Designing a minibinder for a DUF3052 domain-containing protein

Target sequence: MSATAGQADGVRSPADRFGIEPGMVVMEMGYDDDVDEDLRESLAERCGELVDEDTDEVVDAVLLWYRDGDGDLFELLTDALGPLADTGVVWLLTPKAGRDGHVEPSEVSESAPTAGLQQTSTVNAGKDWTAARLVSPRGAKKK

Starting binder, 79 residues: SISTFLMNVPEDYYIEDDGEIPYKVDGADVDVGEYDDEINLFVYFIKNGKLLIVEGWVKSKEEIEKFVELAAKIWEANQ

Computed backbone of the complex, before any changes:
Amino acid sequence: MSATAGQADGVRSPADRFGIEPGMVVMEMGYDDDVDEDLRESLAERCGELVDEDTDEVVDAVLLWYRDGDGDLFELLTDALGPLADTGVVWLLTPKAGRDGHVEPSEVSESAPTAGLQQTSTVNAGKDWTAARLVSPRGAKKK
Amino acid sequence: SISTFLMNVPEDYYIEDDGEIPYKVDGADVDVGEYDDEINLFVYFIKNGKLLIVEGWVKSKEEIEKFVELAAKIWEANQ
């Protein structure tokens, strides 16, 4: 039984905001009971299904749920890069201010370069989560 | 329960907000997320290669203006 909230005027869907298109392979990391299930469902509805870390596929995007206390962000970002296509995106989701596991935005902006990633946008991802768009400079190069 | 993020950004850096199309208040874009018992405010400024995001929570709509004013003061102090 799912709640569908397609009535808000002017509100872009999460799939649109995250640039998720039909046919994309999206891998999810860090799933737990605090994730935004409506966000996940919206993305899965667009791309079909979120795959997990056991996938053998090259992925177009990684959805990484990360809280303070989940361990070394550099290592998790490096893990995300393994199956990621050269032009792929890591969406790093972190809890907002005042939420359990809140991650300071400066930690994200300081950690991403150490993993070879550039933060190119910030997305207000819903009630409890914010997202940073992280890309490899090689994959973000020229059109 | 307020988060402040200030960073130098390239010209093509962008913000995607959760709510309605943002509107400007003296150079600030404000995203208002209304939830059952609280309101999320996501206020941002981008100018001259700098980005400020101030994000936090208020209990009522009457508090929105004070929150935005606080964010604007932080922005002005970092110009």

The target site centers on a strand running from Q118 to N124. Around it lie loops carrying R12, K96, A97, R99 and K127, and helices carrying R17, P105 and S109. Residues below belong to the binder unless assigned to the target. All structures and binding effects here are predicted by computation; none has been measured.

1. Q: What happens with D12K in a loop and W57G in strand 6? A: The mutant ranks far worse, with no reliable pose. D12 only grazes target T120, whereas W57 lies against target R99 and K127 and hydrogen-bonds to the target's A97 backbone. Losing that large ring is the likelier cause, though the changes are not separated here.

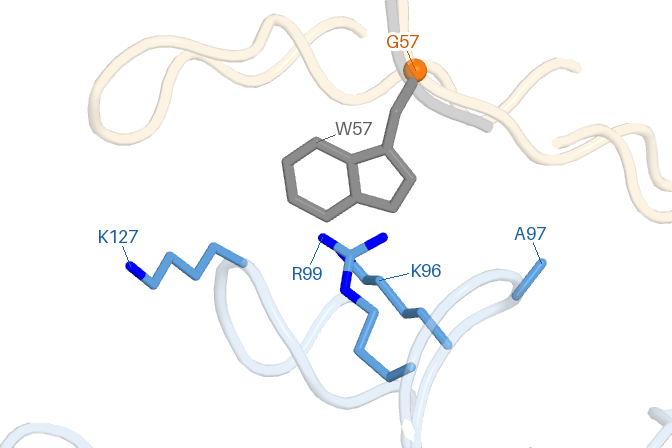
W57G near target K96, A97, R99 and K127, with the old side chain gray, the new one orange and the target's residues blue. In every panel, a dashed line is a polar contact in that particular model; the discussion ignores those that don't recur across predictions.

2. Q: How does N40T, in strand 5, fare? A: It is predicted to be very damaging, and the model cannot place the binder confidently. N40 packs against target K96 and hydrogen-bonds to it. Threonine is also polar, but its shorter, branched side chain may not reach the lysine as the amide does.

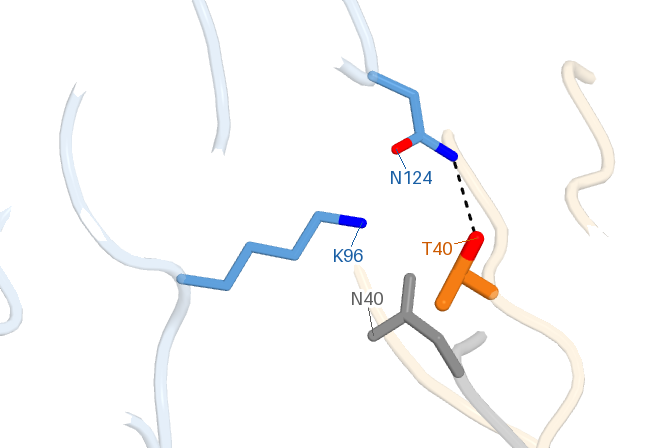
N40T with target K96 and N124.

3. Q: What does T4V do in strand 1? A: It ranks better and becomes the working design. Neither residue has a steady target contact, although E38 gains a salt bridge to target K127. Swapping a hydroxyl for a methyl may help the binder's own sheet, but the contacts at this position offer no explanation.

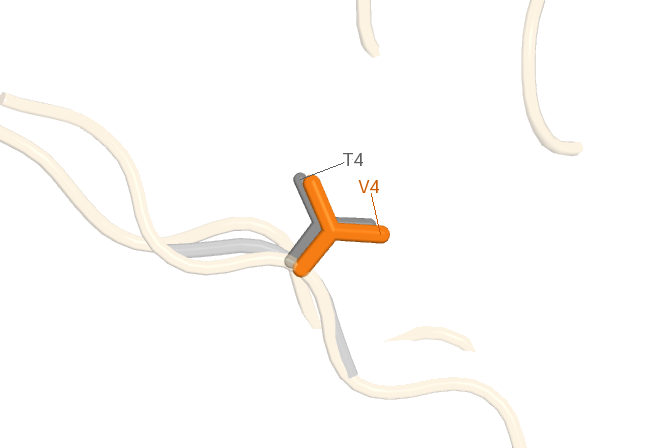
T4V, with no target residue close enough to draw.

4. Q: What about Y14W in strand 2 with E55F in strand 6? A: A much weaker binder is expected, and no dependable pose emerges. Y14 pairs its backbone with target T120 and T122 and rests on target S121. E55 lies against target K96 and hydrogen-bonds to the target's A97 backbone. Tryptophan might crowd the paired strands, and phenylalanine cannot make the glutamate's bond; either could be responsible.

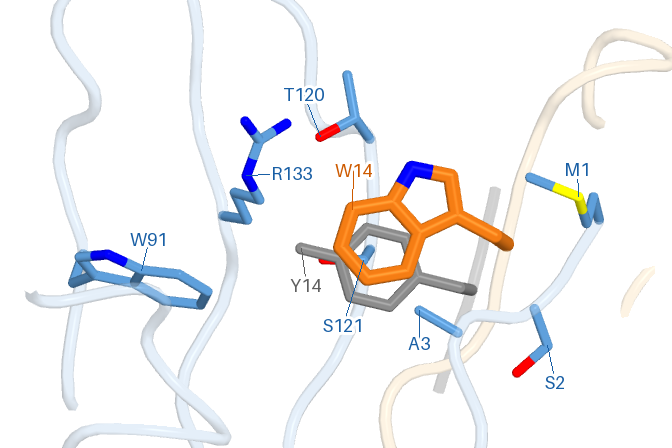
Y14W with target residues including W91, T120, S121 and R133.

5. Q: What follows from F5M in strand 1 and I53L in strand 6? A: The modelled interface improves, and both changes are kept. M5 still touches target P105 but gives up the ring's contacts with target S106 and S109. L53 sits on target T122, as I53 did. Elsewhere, M7 meets target Q119 and F42 meets target K96, while Y14 loses its backbone bond to target T120. The reshaped hydrophobic side chains may seat the sheet better, though neither can be credited alone.

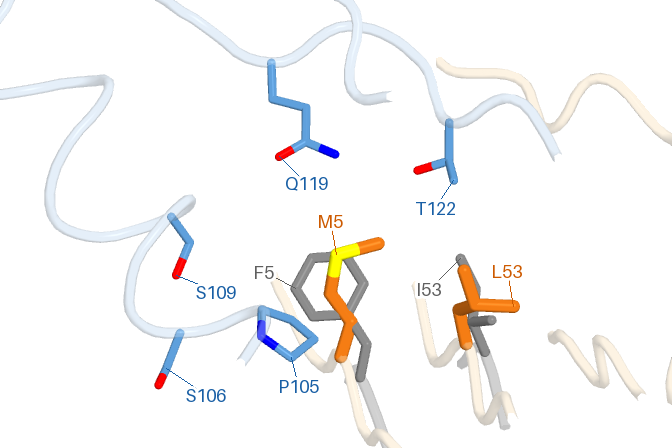
F5M and I53L with target P105, S106, S109, Q119 and T122.

6. Q: How does the binder respond to S3A in strand 1 and Y13H in a loop? A: It ranks far worse. A3 packs against target P105, which serine barely reached. Y13 spans target Q119 to T122, hydrogen-bonding to both ends. The smaller H13 keeps target T120 and S121 and bonds to the T120 backbone, but loses both ends, and the D18 salt bridge to target R17 also goes. Lost reach at position 13 is a plausible cause, but is not isolated.

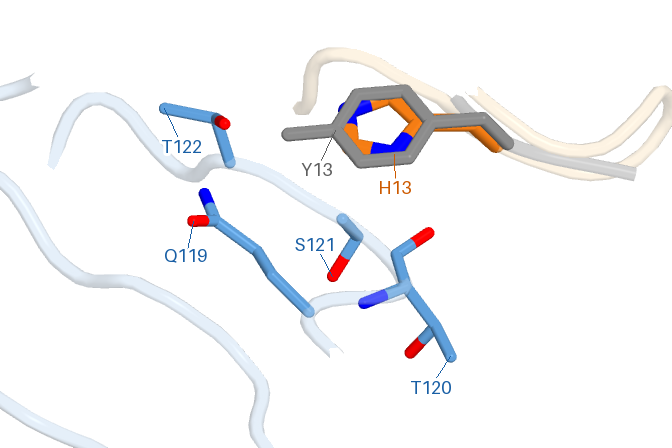
Y13H with target Q119, T120, S121 and T122.

7. Q: What is the effect of F42L in strand 5? A: It is predicted to be very harmful. F42 packs against target K96 and N124, while leucine holds no steady contact. D31 loses its hydrogen bond to target N124, and D18 its salt bridge to target R17. New contacts from P10 and Y14 around target T120 do not compensate. Hydrophobicity alone seems insufficient here.

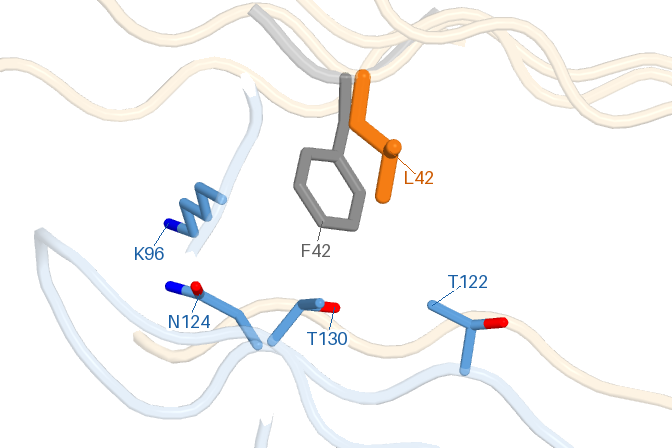
F42L with target K96, T122, N124 and T130.

8. Q: And F42S at the same position? A: The modelled interface deteriorates sharply. Serine loses the packing against target K96 and N124, and the D31 bond to target N124 again disappears. Together with the leucine result, this suggests that a broad ring is needed to reach the target.

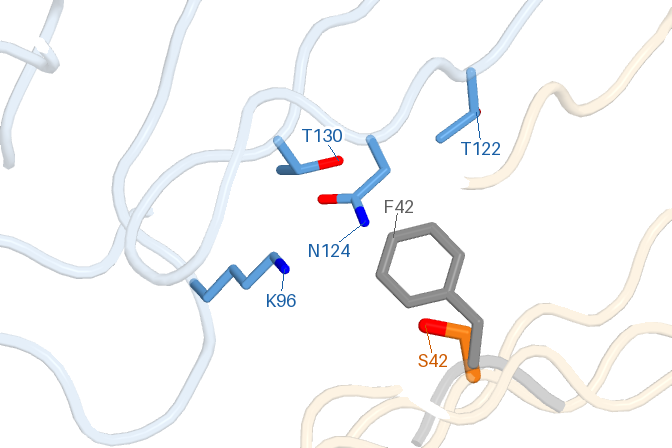
F42S with target K96, T122, N124 and T130.

9. Q: What comes of combining Y13H and F42T? A: The mutant ranks far worse and has no trustworthy pose. Smaller side chains replace both the tyrosine lying along target Q119 to T122 and the phenylalanine against target K96 and N124. This fits the earlier results at both positions, without showing which matters more.

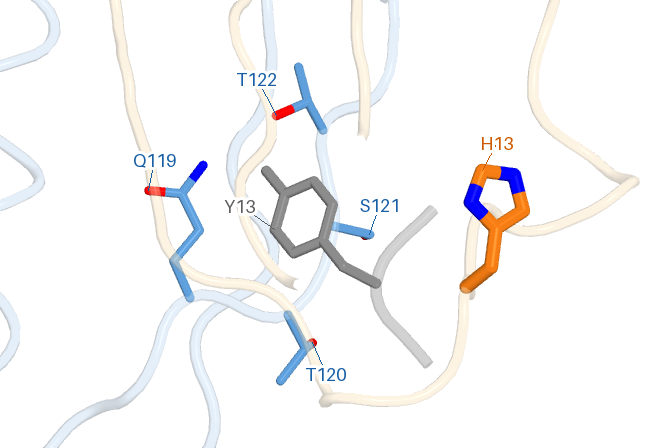
Y13H, laid onto the earlier design's pose, with target Q119, T120, S121 and T122.

10. Q: How does Y35E, in strand 4, turn out? A: It is expected to be a much weaker binder. Glutamate still packs against target K127, as tyrosine did, but forms no salt bridge with it. E38 loses its own bridge to that lysine, S1 its bond to the target's G98 backbone, and F42 its contact with target K96. The ring may hold the lysine in place better than a second acid can.

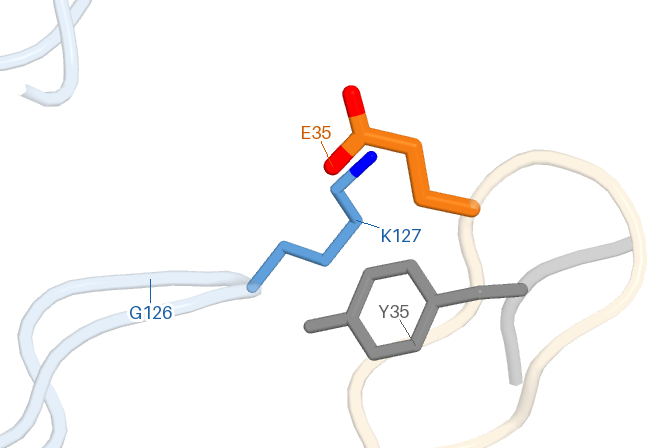
Y35E with target G126 and K127.

11. Q: What do I15F in strand 2 and E55A in strand 6 bring? A: The pair ranks worse. F15 packs against target T122, which isoleucine only brushed, but A55 loses the glutamate's contacts with target K96 and A97. Y13 lets go of target Q119 and E38 of target K127, while M7 and P10 gain packing. The added nonpolar contact apparently fails to make up for the lost polar ones.

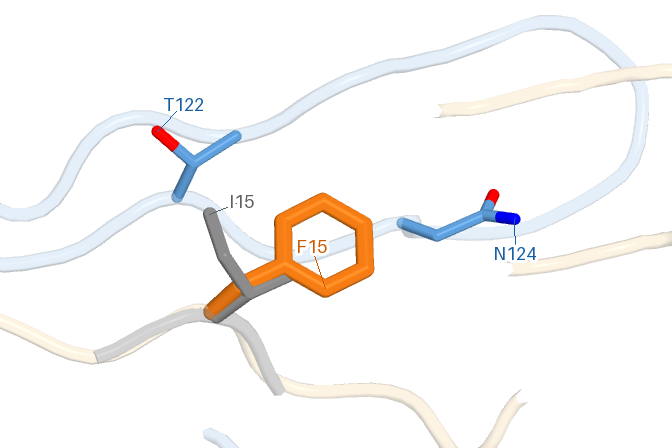
I15F with target T122 and N124.

12. Q: What happens with V25I, D31S, F42W and A72K together? A: The set is predicted to be advantageous, and all four join the working design. In strand 5, W42 covers target T122, V123 and N124, leaving the K96 contact that phenylalanine made. In strand 4, S31 gives up the aspartate's hydrogen bond to target N124. Positions 25 in strand 3 and 72 in the helix have no steady target contact before or after, and E55 gains packing against target A97. The larger ring is an appealing explanation, but it is never tested alone.

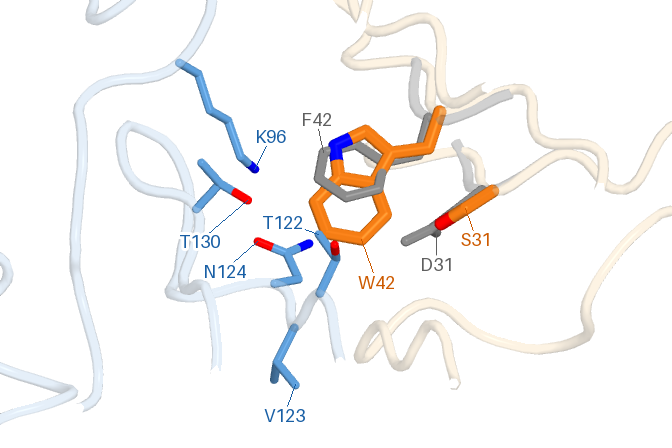
F42W and D31S with target K96, T122, V123, N124 and T130.

13. Q: What does the loop change I21E do? A: It is predicted to be helpful and is carried forward. Neither side chain steadily contacts the target, but neighboring E20 now packs against target V11, while E16 leaves target V123. A charged residue may favor a different loop shape, though the contacts do not settle this.

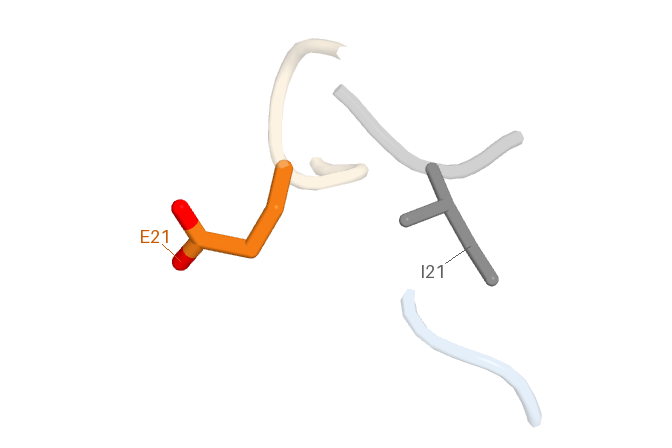
I21E, with the old binder laid onto the new pose and no target residue close enough to draw.

14. Q: How does D12G fare in its loop? A: It is predicted to be tolerated, ranking about the same, and is not adopted. Both residues only skim target T120, and the E20 contact with target V11 is lost. Neither that contact nor the aspartate side chain appears essential.

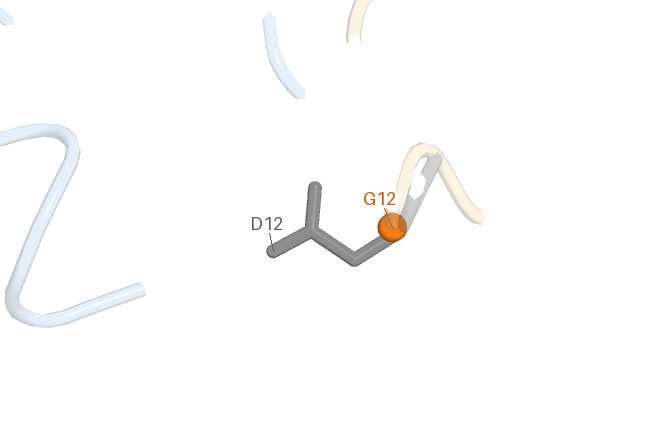
D12G, with no target residue close enough to draw.

15. Q: What results from Y14Q, E16L, W42M and E55K? A: The mutant ranks far worse, with no credible pose. In strand 2, Y14 and E16 pair their backbones with target T120, T122 and N124, and E16 forms a salt bridge to target R12 that leucine cannot make. Methionine removes the W42 ring from the target strand, and K55 would put a positive charge beside target K96. Any of these could contribute.

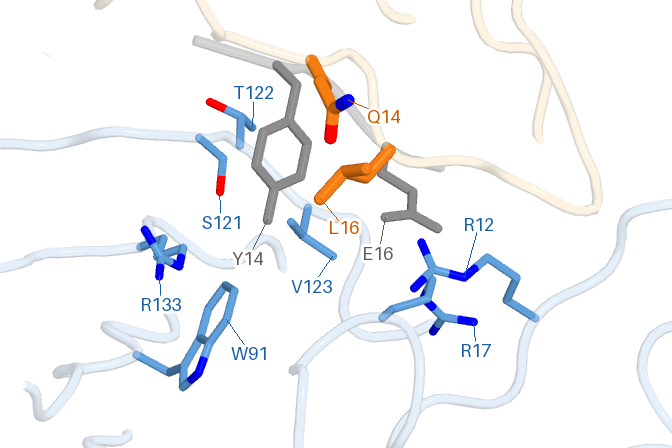
E16L and Y14Q, laid onto the earlier design's pose, with target residues including R12, R17, S121 and T122.

16. Q: What about the loop changes D17S and G19E? A: They are predicted to be harmless but bring no gain, so the working design stands. S17 loses the aspartate's hydrogen bonds to target R17 and N124, and E19 makes no steady contact where glycine made slight ones. D18 loses its backbone pairing with target R12 but picks up a salt bridge to target R17 and a hydrogen bond to target N124. One aspartate seems able to stand in for its neighbor.

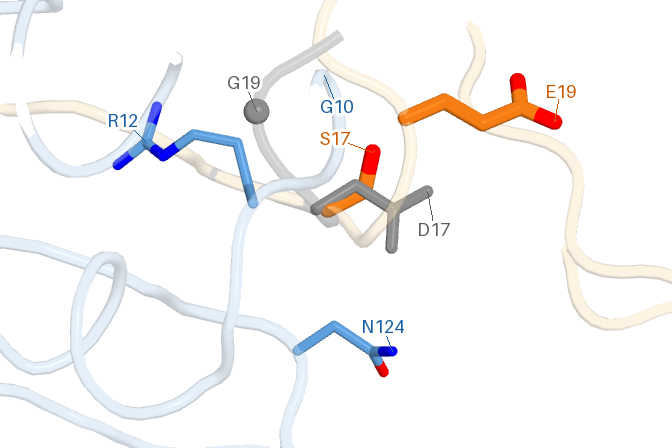
D17S and G19E with target G10, R12 and N124.

17. Q: What does W57G do on its own? A: It is predicted to be severely damaging. Glycine loses the packing against target R99 and K127 and the bond to the target's A97 backbone. D37 replaces E38 as the salt-bridge partner of target K127, and D17 and D18 lose backbone bonds to the target. The indole appears valuable because it offers both a flat face for long basic side chains and a hydrogen-bond donor. Its loss could account for the first mutant's result.

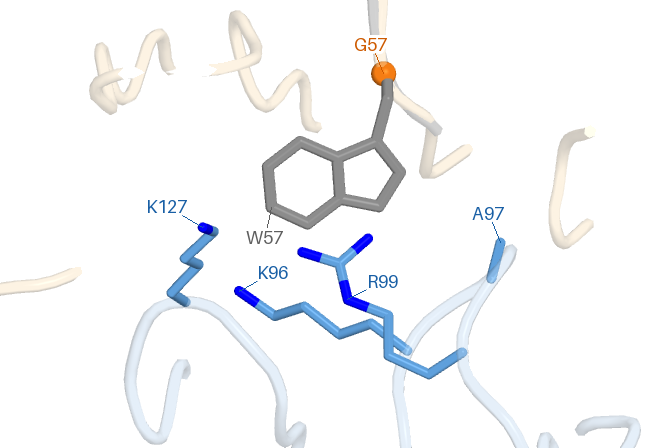
W57G with target K96, A97, R99 and K127.

18. Q: How do S3H in strand 1 and E55M in strand 6 perform? A: The modelled interface deteriorates greatly. Where serine barely made contact, H3 packs against target A97 and H102 and hydrogen-bonds to target H102 and E104. M55, however, abandons target K96 and A97 for target P105. S1 and Y13 also lose bonds to the target's backbone. Loss of the glutamate may outweigh the histidine's new contacts, although position 55 is never changed alone.

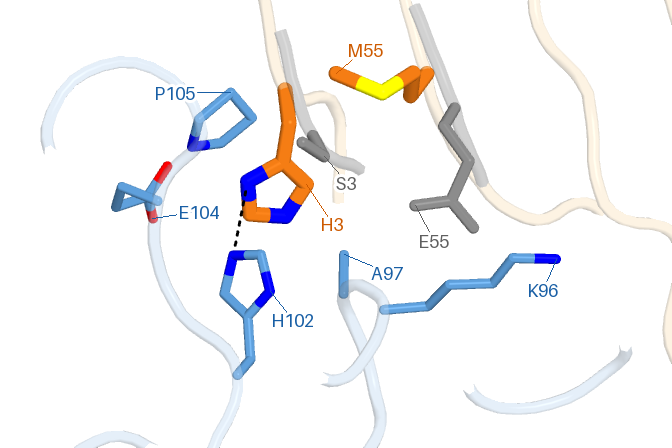
S3H and E55M with target K96, A97, H102, E104 and P105.

The best design is mutant 13, which carries T4V, F5M, I21E, V25I, D31S, F42W, I53L and A72K. It ranks far better than the start, and its interface is predicted with confidence.

Final sequence: SISVMLMNVPEDYYIEDDGEEPYKIDGADVSVGEYDDEINLWVYFIKNGKLLLVEGWVKSKEEIEKFVELAKKIWEANQ

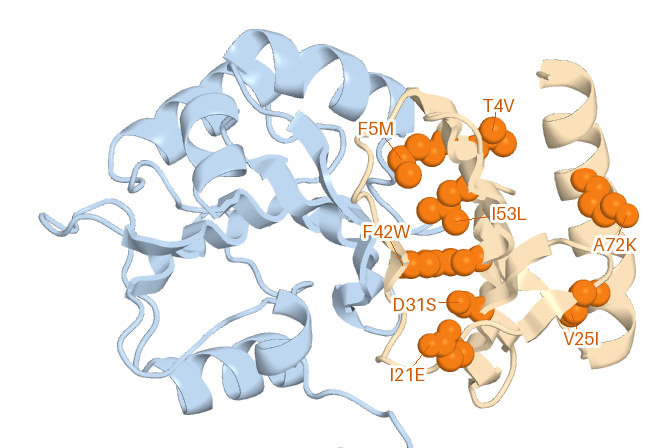
The final complex, with the target pale blue, the binder pale orange and the side chains that differ from the start as orange spheres.

What does this target want from a binder? The predictions favor a strand that pairs with target T120 to N124 through the backbones of Y14 and E16, with Y13 alongside and the E16 acid meeting target R12. They favor a large aromatic at position 42, hydrophobic side chains at 5 and 53, and an aspartate at 17 or 18 near target R17 and N124. Facing the target's basic loops, they favor the N40 amide at K96, the W57 indole at A97, R99 and K127, the Y35 ring at K127, and the E38 acid at R99 and K127.

The predictions argue against shrinking the rings at 42 and 57, putting threonine at 40, or trading Y35 for an acid. Y13, Y14, E16 and E55 also look worth keeping, though they are only ever replaced alongside other changes. Positions 12, 17 and 19 allow some variation, and positions without steady contacts, such as 4 and 21, can still improve predicted binding.